Scientist: The target is a Skp1-related protein from Ascaridoidea: MNNAEGSRMVALRSSDGMTLLATRGAMRLSNTINMMLENLGIDCDGVTEKEIGPVPLSELDAFSLRKVIEWCEHHHSDMECDKNSANKSSSYEDFSDWDKHFLDVTNEELIRIVNAANFLDIDALMQMLAIKVAGMITGKKVEEVRAMFGIVNDFTPEEEEQIRLETAWVEDPAN

The starting design is a 63-residue minibinder: MSREAARAAFRRLAERNPQRRSFYEALAALEPFDSDVIVRIALFAADDVSLRLEVFREAEASR

Predicted starting complex, target first:
């Protein structure tokens, strides 16, 4: 039985300074958290405290971290009962009502959730998010995808230069 | 893999598959996402097995 380990709390520190709590069981879905705690020796023998952390996550803001924790707390129970449930969905229409509600976010919010799930390496969540985004871009032109994900002229000149360099193959500056 | 490597792989795929050029160009427009995310999205957006294999091979070659 691993219920005692699953009821321990993990404190996670967001990039904007918020400390959020998640059960250790829910965070088992994150390979990144598992590796961090394993490498520090916190997740195994000799750890007696009920609360682990805080684990600094300087890449993730509080919003995206809350969303990922919400997903993991919901799906942690599913993983204990059905280890393959997250892998059986192949399209958005197959998602549960809870998952569809979870994904009812703005495109900007979706970007932040996707990047957080990828950083935390939560495979089942990434598969679900990849299916969502793939459906959104299928059949779209570059201009439509850029508009969908908020690539507009409200960047600073330095941010625009960084984006230009990262997309140079798409838009050749010498042309 | 880096964003630059992922985008180079998608450019190579666009050059080899002109009929799917807009698909690979859409992937390049996913600037806010990390390269691993873009690869996963590409795999799910591709309805053609041969296209999925090309994306997978290009991602491995970029490592």
């Amino acid at each position: 039985m691993n219920n005692a380990e699953g009821s321990r709390m993990v404190a996670l520190r967001s990039s904007d300074g918020m400390t959020l709590l998640a059960t250790r069981g829910a965070m088992r879905l994150s390979n990144t958290i598992n590796m961090m705690l394993e490498n520090l020796g916190i997740d195994c023998d000799g750890v007696t405290e009920k609360e682990i952390g805080p684990v600094p996550l300087s890449e993730l803001d509080a919003f995206s971290l809350r969303k990922v924790i919400e997903w993991c707390e919901h799906h942690h129970s599913d993983m204990e009962c059905d280890k393959n449930s997250a892998n059986k969905s192949s399209s958005y229409e197959d998602f549960s009502d809870w998952d569809k509600h979870f994904l009812d976010v703005t495109n900007e919010e979706l970007i932040r959730i996707v990047n957080a799930a990828n950083f935390l390496d939560i495979d089942a969540l990434m598969q679900m998010l990849a299916i969502k985004v793939a459906g959104m871009i299928t059949g779209k032109k570059v201009e439509e995808v850029r508009a969908m994900f908020g690539i507009v002229n409200d960047f600073t000149p330095e941010e625009e230069e960084q984006i230009r360099l990262e997309t140079a193959w798409v838009e050749d500056p010498a042309n | 893999m880096s964003r630059e490597a992922a985008r180079a792989a998608f450019r190579r795929l666009a050059e080899r598959n002109p009929q799917r050029r807009s698909f690979y160009e859409a992937l390049a427009a996913l600037e806010p996402f990390d390269s691993d995310v873009i690869v996963r999205i590409a795999l799910f957006a591709a309805d053609d097995v041969s296209l999925r294999l090309e994306v997978f091979r290009e991602a491995e070659a970029s490592r």

Where do they meet?

Colleague: The binder's second and third helices and the loop between them lie against a largely helical stretch of the target, from about I111 to I151. All structures and binding effects here are predictions from modelled interfaces, not measurements.

Scientist: The first trial combines R3Y and E31Y. Binder R3, in helix 1, has no steady contact, while E31, in the loop, forms a salt bridge with target R146. Is this variant predicted to be the better binder?

Colleague: No, predicted worse, with no reliable placement on the target. Losing the salt bridge or adding bulky rings could be responsible. The starting design remains the parent sequence, the best so far, on which each trial builds.

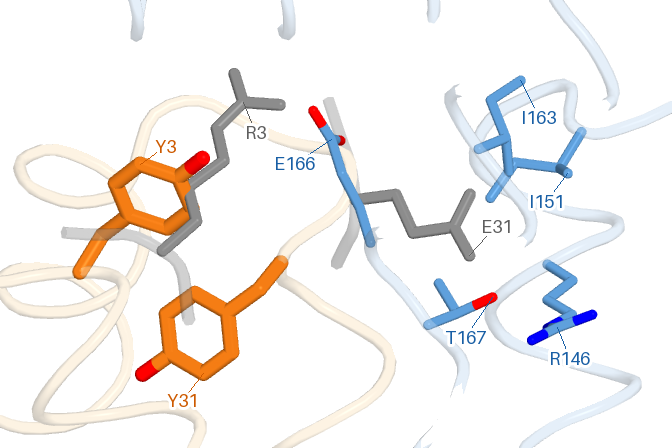
E31Y and R3Y overlaid on the earlier pose near target R146, I151 and I163, with old side chains gray, new ones orange and target residues blue. Here and below, any dashes link polar atoms that lie close in one sampled model; the text goes by what most predictions agree on, which may be fewer bonds.

Scientist: Binder V37, in helix 3, rests against target N118 and M126. How would binding shift with V37P?

Colleague: It would likely weaken, and the pose becomes uncertain. Proline lacks a backbone amide hydrogen and may distort the helix. Valine stays.

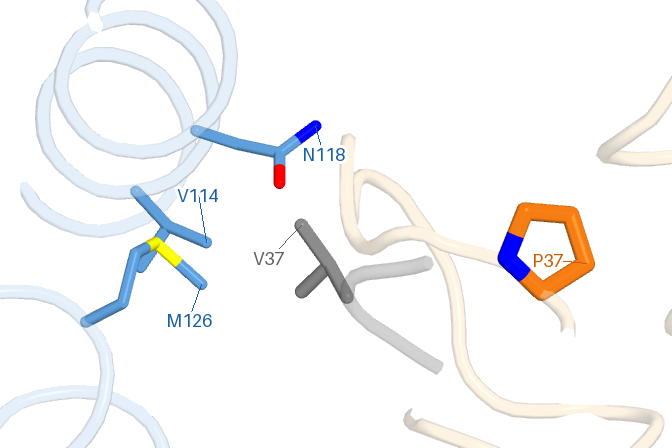
V37P overlaid on the earlier pose, with target V114, N118 and M126.

Scientist: Binder R11, in helix 1, has no steady partner, and A45, in helix 3, grazes target A134. Do R11Y and A45N favour binding or disfavour it?

Colleague: Neither, the predictions suggest, so they aren't kept. Y11 meets target I163, and N45 brushes A130 and A134. Binder P32 also reaches target I151, and binder D36 hydrogen-bonds to N118. Extra contacts need not add up to a gain.

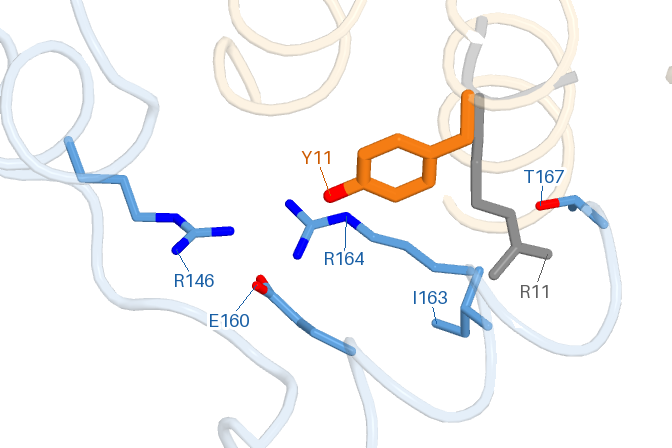
R11Y near target E160, I163 and R164, with the old binder overlaid on the new pose.

Scientist: Binder F33, in the loop, touches target I111, V114 and F149. R40, in helix 3, pairs with target D123 and leans on M126. Do F33L and R40K weaken binding?

Colleague: No, they are predicted to strengthen it, and this becomes the parent sequence. L33 keeps I111 and V114 but lets go of F149, while K40 trades the salt bridge for a hydrogen bond to N118. Binder A29 and P32 gain target V142 and I151, respectively. A smaller leucine may let the loop settle closer, though either mutation could carry the gain.

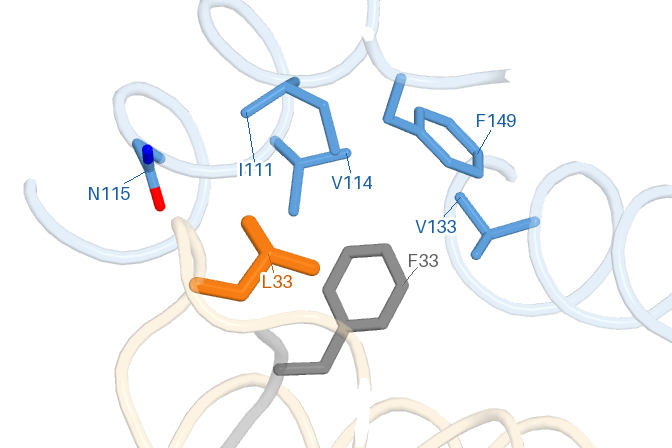
F33L with target I111, V114 and F149.

Scientist: Now take E31S with F44Y. Binder E31 still pairs with target R146, and F44, in helix 3, lies on M126, Q127 and A130. Is binding left intact?

Colleague: Yes, and predicted to improve, so both join the parent sequence. S31 only skims target I151, V152 and D154, and Y44 sits on Q127 and A130. Binder R7 gains a salt bridge to D154 and contact with F155, and binder R21 reaches E166, while R11 leaves W169 and A29 leaves V142. Tyrosine may suit the partly polar surface, or serine may let the target's tail approach. Either way, the R146 bridge looks dispensable.

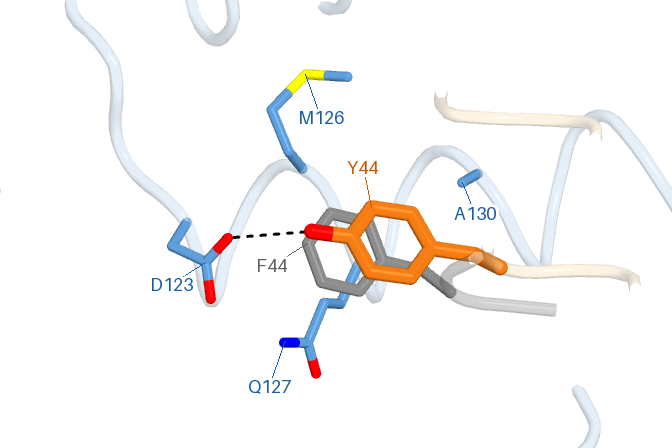
F44Y with target M126, Q127 and A130.

Scientist: Binder A28, in helix 2, touches target F155, and I41, in helix 3, touches A130 and V133. Is the variant with A28G and I41K predicted to bind better?

Colleague: No, predicted far worse, without a dependable pose, so it is dropped. Lysine would put a charge against a nonpolar patch, and glycine could loosen its helix. This trial can't separate the two.

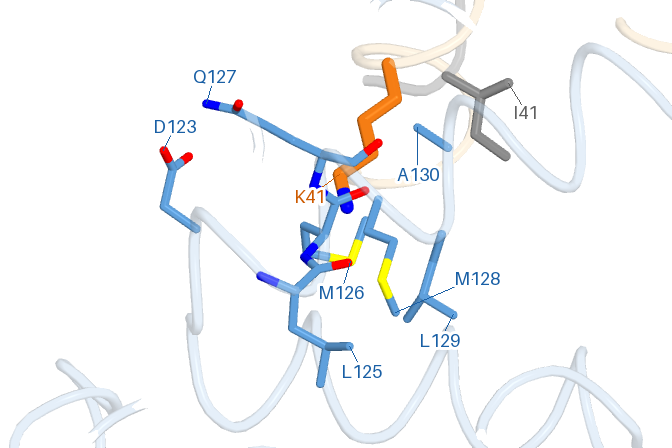
I41K overlaid on the earlier pose, with target M126, Q127 and A130.

Scientist: Binder R7, in helix 1, forms salt bridges with target D154 and E159 and touches F155. How would binding respond to R7L?

Colleague: It would likely weaken, so arginine stays. The pose shifts and L7 meets target E166. Binder R11 and E25 reach W169 and V170, but R21 loses its bridge to E166 and A28 loses F155. The positive charge probably helps hold this acidic tail in place.

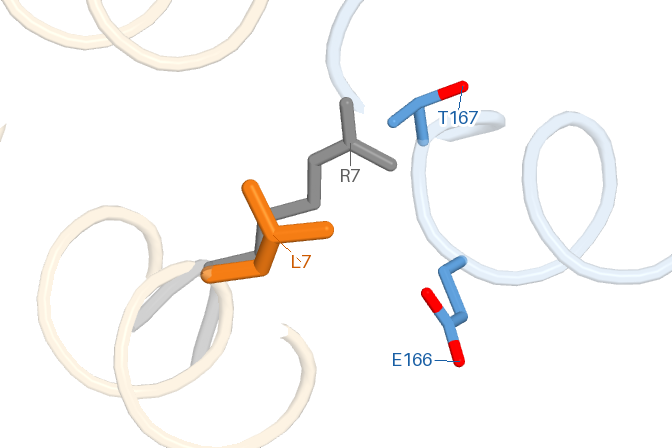
R7L with target E166 and T167, the old binder overlaid on the new pose.

Scientist: Suppose the same arginine changes by R7E, alongside F23I. Binder F23, in helix 2, covers target A134 and I137. Does that favour binding or disfavour it?

Colleague: It strongly disfavours predicted binding, and no convincing pose emerges. Glutamate could repel D154 and E159, while isoleucine may not cover what the ring did. Neither is kept.

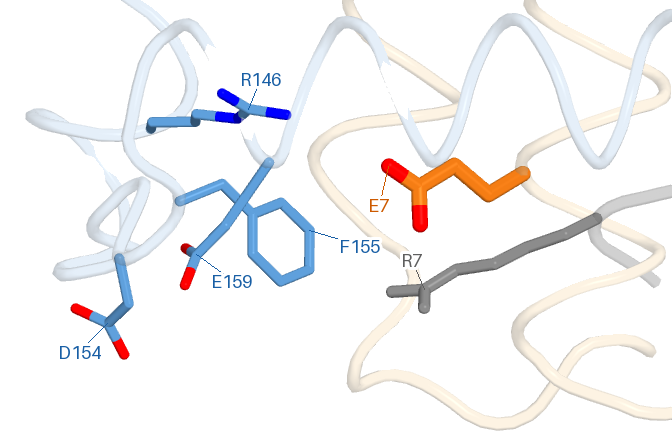
R7E with target D154, F155 and E159.

Scientist: What about R7M with A29V? Binder A29, in helix 2, now touches target F155, as R7 does. Does the pair weaken binding?

Colleague: Yes, it is predicted to, and the parent sequence stands. M7 meets target T167, and V29 contacts V142, V145 and R146. Again the binder's R21 loses E166 and its A28 loses F155. That resembles R7L, so the missing charge is a plausible cause, though valine may contribute.

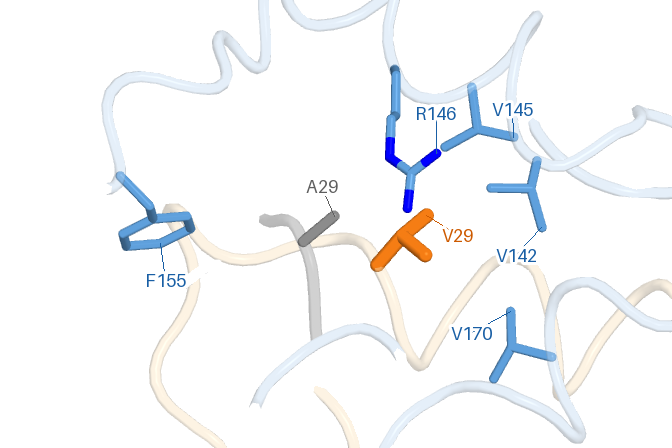
A29V with target V142, V145, R146 and F155.

Scientist: Does A29E alone, replacing that alanine beside target F155, leave binding intact?

Colleague: No, it is predicted to impair binding, and is set aside. E29 touches target V142 and forms a salt bridge with R146, but the pose shifts. Binder R3 picks up F155 as A28 loses it, and R21 parts from E166. The longer side chain seems to disturb more than its bridge repays.

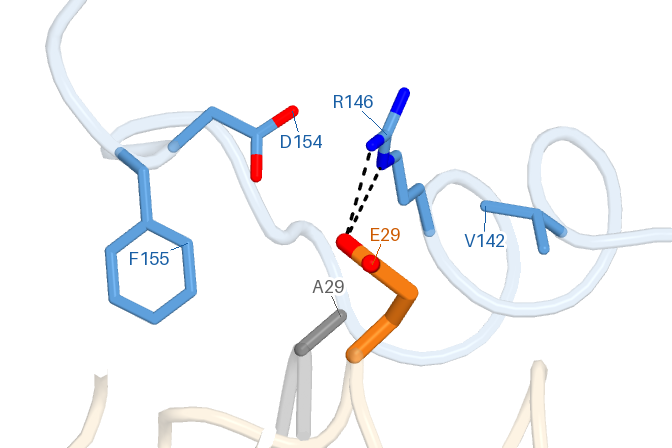
A29E with target V142, R146 and F155.

Scientist: Binder E25, in helix 2, sits near the like charge of target E166. K40 hydrogen-bonds to target N118 and touches M126. Is the variant with E25K and K40E predicted to be better?

Colleague: No, predicted much worse, with no trustworthy pose, so both are dropped. K25 might relieve a repulsion, but E40 could create one with target D123, the earlier partner of R40. The blame can't be firmly assigned.

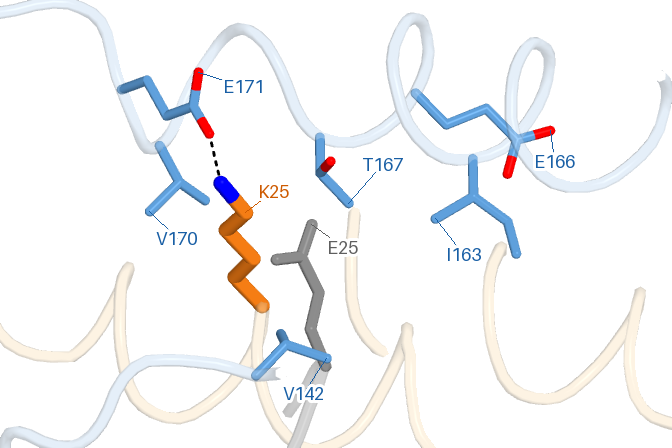
E25K with target I163, E166 and V170.

Scientist: Binder L33 touches target I111 and V114, and I41 touches A130 and V133. How would binding shift with L33I and I41N?

Colleague: It would likely weaken sharply, and the placement is unresolved. Asparagine is a polar group facing nonpolar partners, and isoleucine's branching near the backbone may fit the loop poorly. The parent sequence is unchanged.

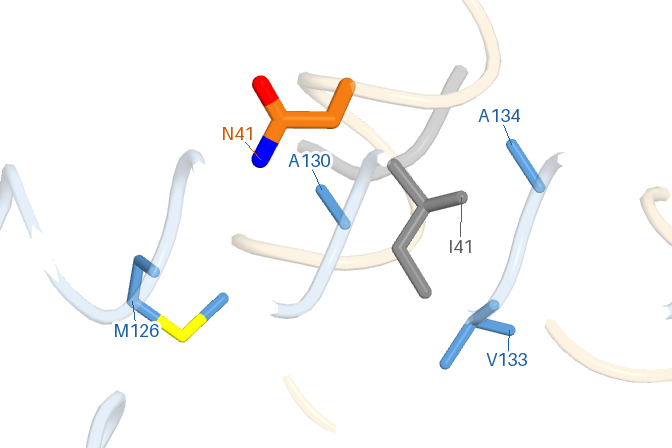
I41N overlaid on the earlier pose, with target A130, V133 and A134.

Scientist: Binder P32, in the loop, touches target I151 and makes a backbone hydrogen bond to N115. Does P32I favour binding or disfavour it?

Colleague: The prediction favours it, and it enters the parent sequence. I32 contacts both I111 and I151. The N115 bond is no longer seen, and binder R21 loses some packing with E166, but fuller coverage of the hydrophobic patch probably outweighs that.

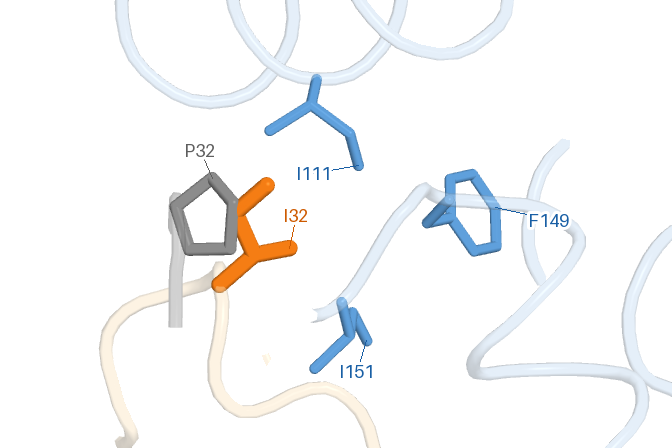
P32I with target I111, F149 and I151.

Scientist: Binder M1, at the chain's start, has no steady target contact. Does M1P weaken binding?

Colleague: No, it is predicted to strengthen it, and is carried forward. P1 has no steady contact either, so the contacts don't explain the gain.

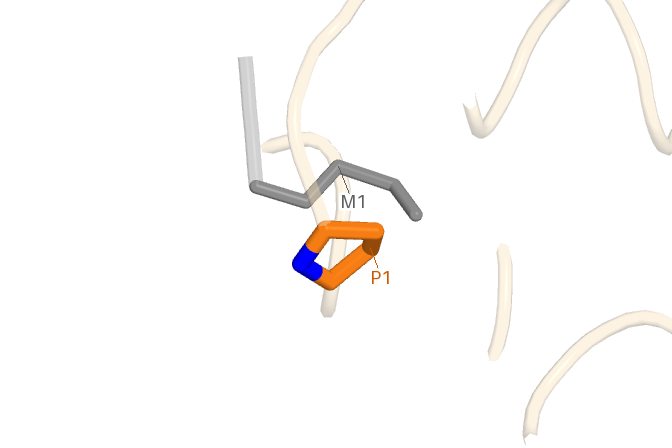
M1P, with no target residue close enough to be drawn.

Scientist: Does I41V, shortening the binder side chain against target A130 and V133, leave binding intact?

Colleague: No, predicted binding falls steeply and the pose is in doubt, so isoleucine stays. Valine is still hydrophobic and only one carbon smaller. Together with the lysine and asparagine variants, this suggests the spot needs both nonpolar character and sufficient reach.

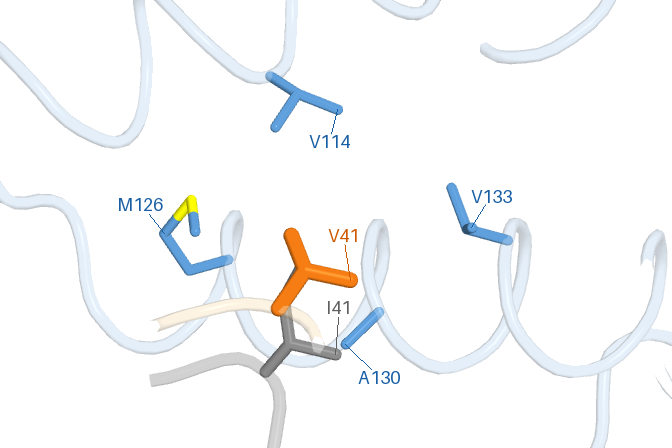
I41V overlaid on the earlier pose, with target M126, A130 and V133.

Scientist: In the current parent sequence, binder A29 touches target V142. Is A29M predicted to be the better binder?

Colleague: No, predicted far worse, and it isn't kept. M29 retains V142 and adds F155 and I163, so the contacts alone don't account for the loss. Every larger residue tried here comes in a poorer variant, which hints at limited room.

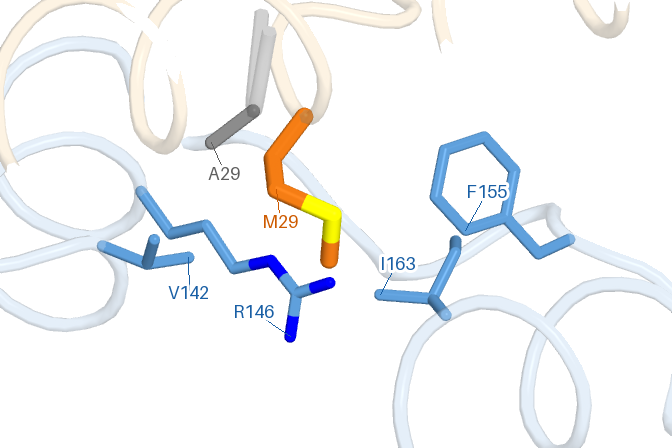
A29M with target V142, F155 and I163.

Scientist: How would binding shift with F23A, removing the binder's ring from target A134 and I137?

Colleague: It would likely weaken greatly, with no settled pose, so phenylalanine stays. As with F23I, the ring's broad nonpolar surface is gone. It probably anchors helix 2 on the target and may also support the binder's fold.

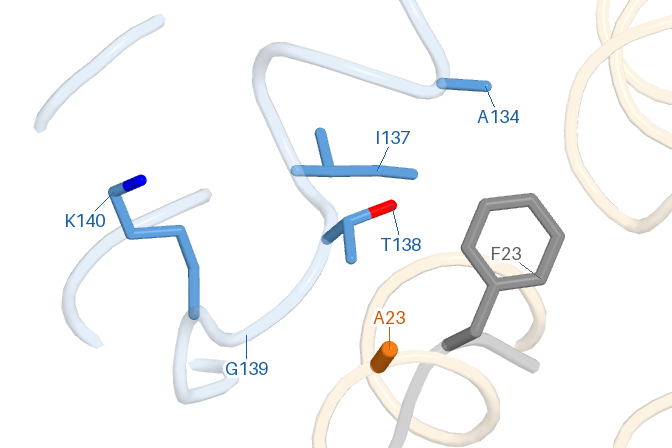
F23A overlaid on the earlier pose, with target A134, I137 and T138.

Scientist: Which design comes out best overall?

Colleague: The one carrying M1P, E31S, P32I, F33L, R40K and F44Y. It is predicted to bind far better than the start, with a confidently modelled interface.

Its sequence is: PSREAARAAFRRLAERNPQRRSFYEALAALSILDSDVIVKIALYAADDVSLRLEVFREAEASR

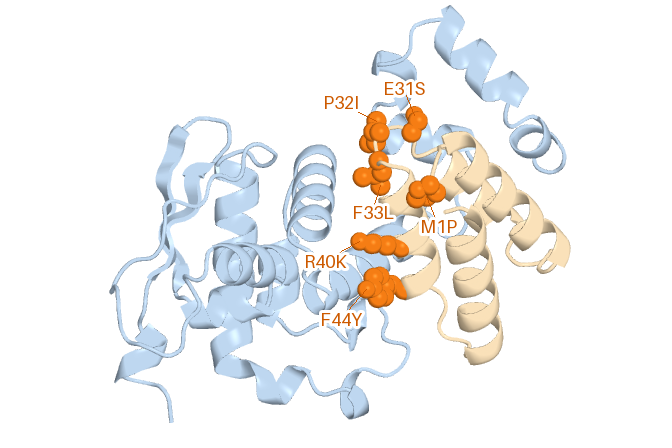
The final complex, with the target pale blue, the binder pale orange and side chains that differ from the start as orange spheres.

Scientist: So what does this target want from a binder?

Colleague: The predictions favour well-fitted hydrophobic side chains. In helix 2, that means aromatic F23 on target A134 and I137, with A26 and L27 also on I137 and a small A29 beside V142. In the loop, aliphatic L30, I32 and L33 cover target I111, V114, V145, F149 and I151. In helix 3, I41 supplies the reach to A130 and V133, and Y44 lies over M126, Q127 and A130. At the polar edge, binder D36 and K40 hydrogen-bond to target N118, with V37 alongside. Arginine is also favoured at binder position 7, although it isn't among the final design's steady contacts.

The predictions argue against shortening I41, removing the F23 ring, enlarging A29 or putting proline at 37. Less certainly, since those mutations come in pairs, they disfavour polar residues at 41 and acidic ones at 7 or 40.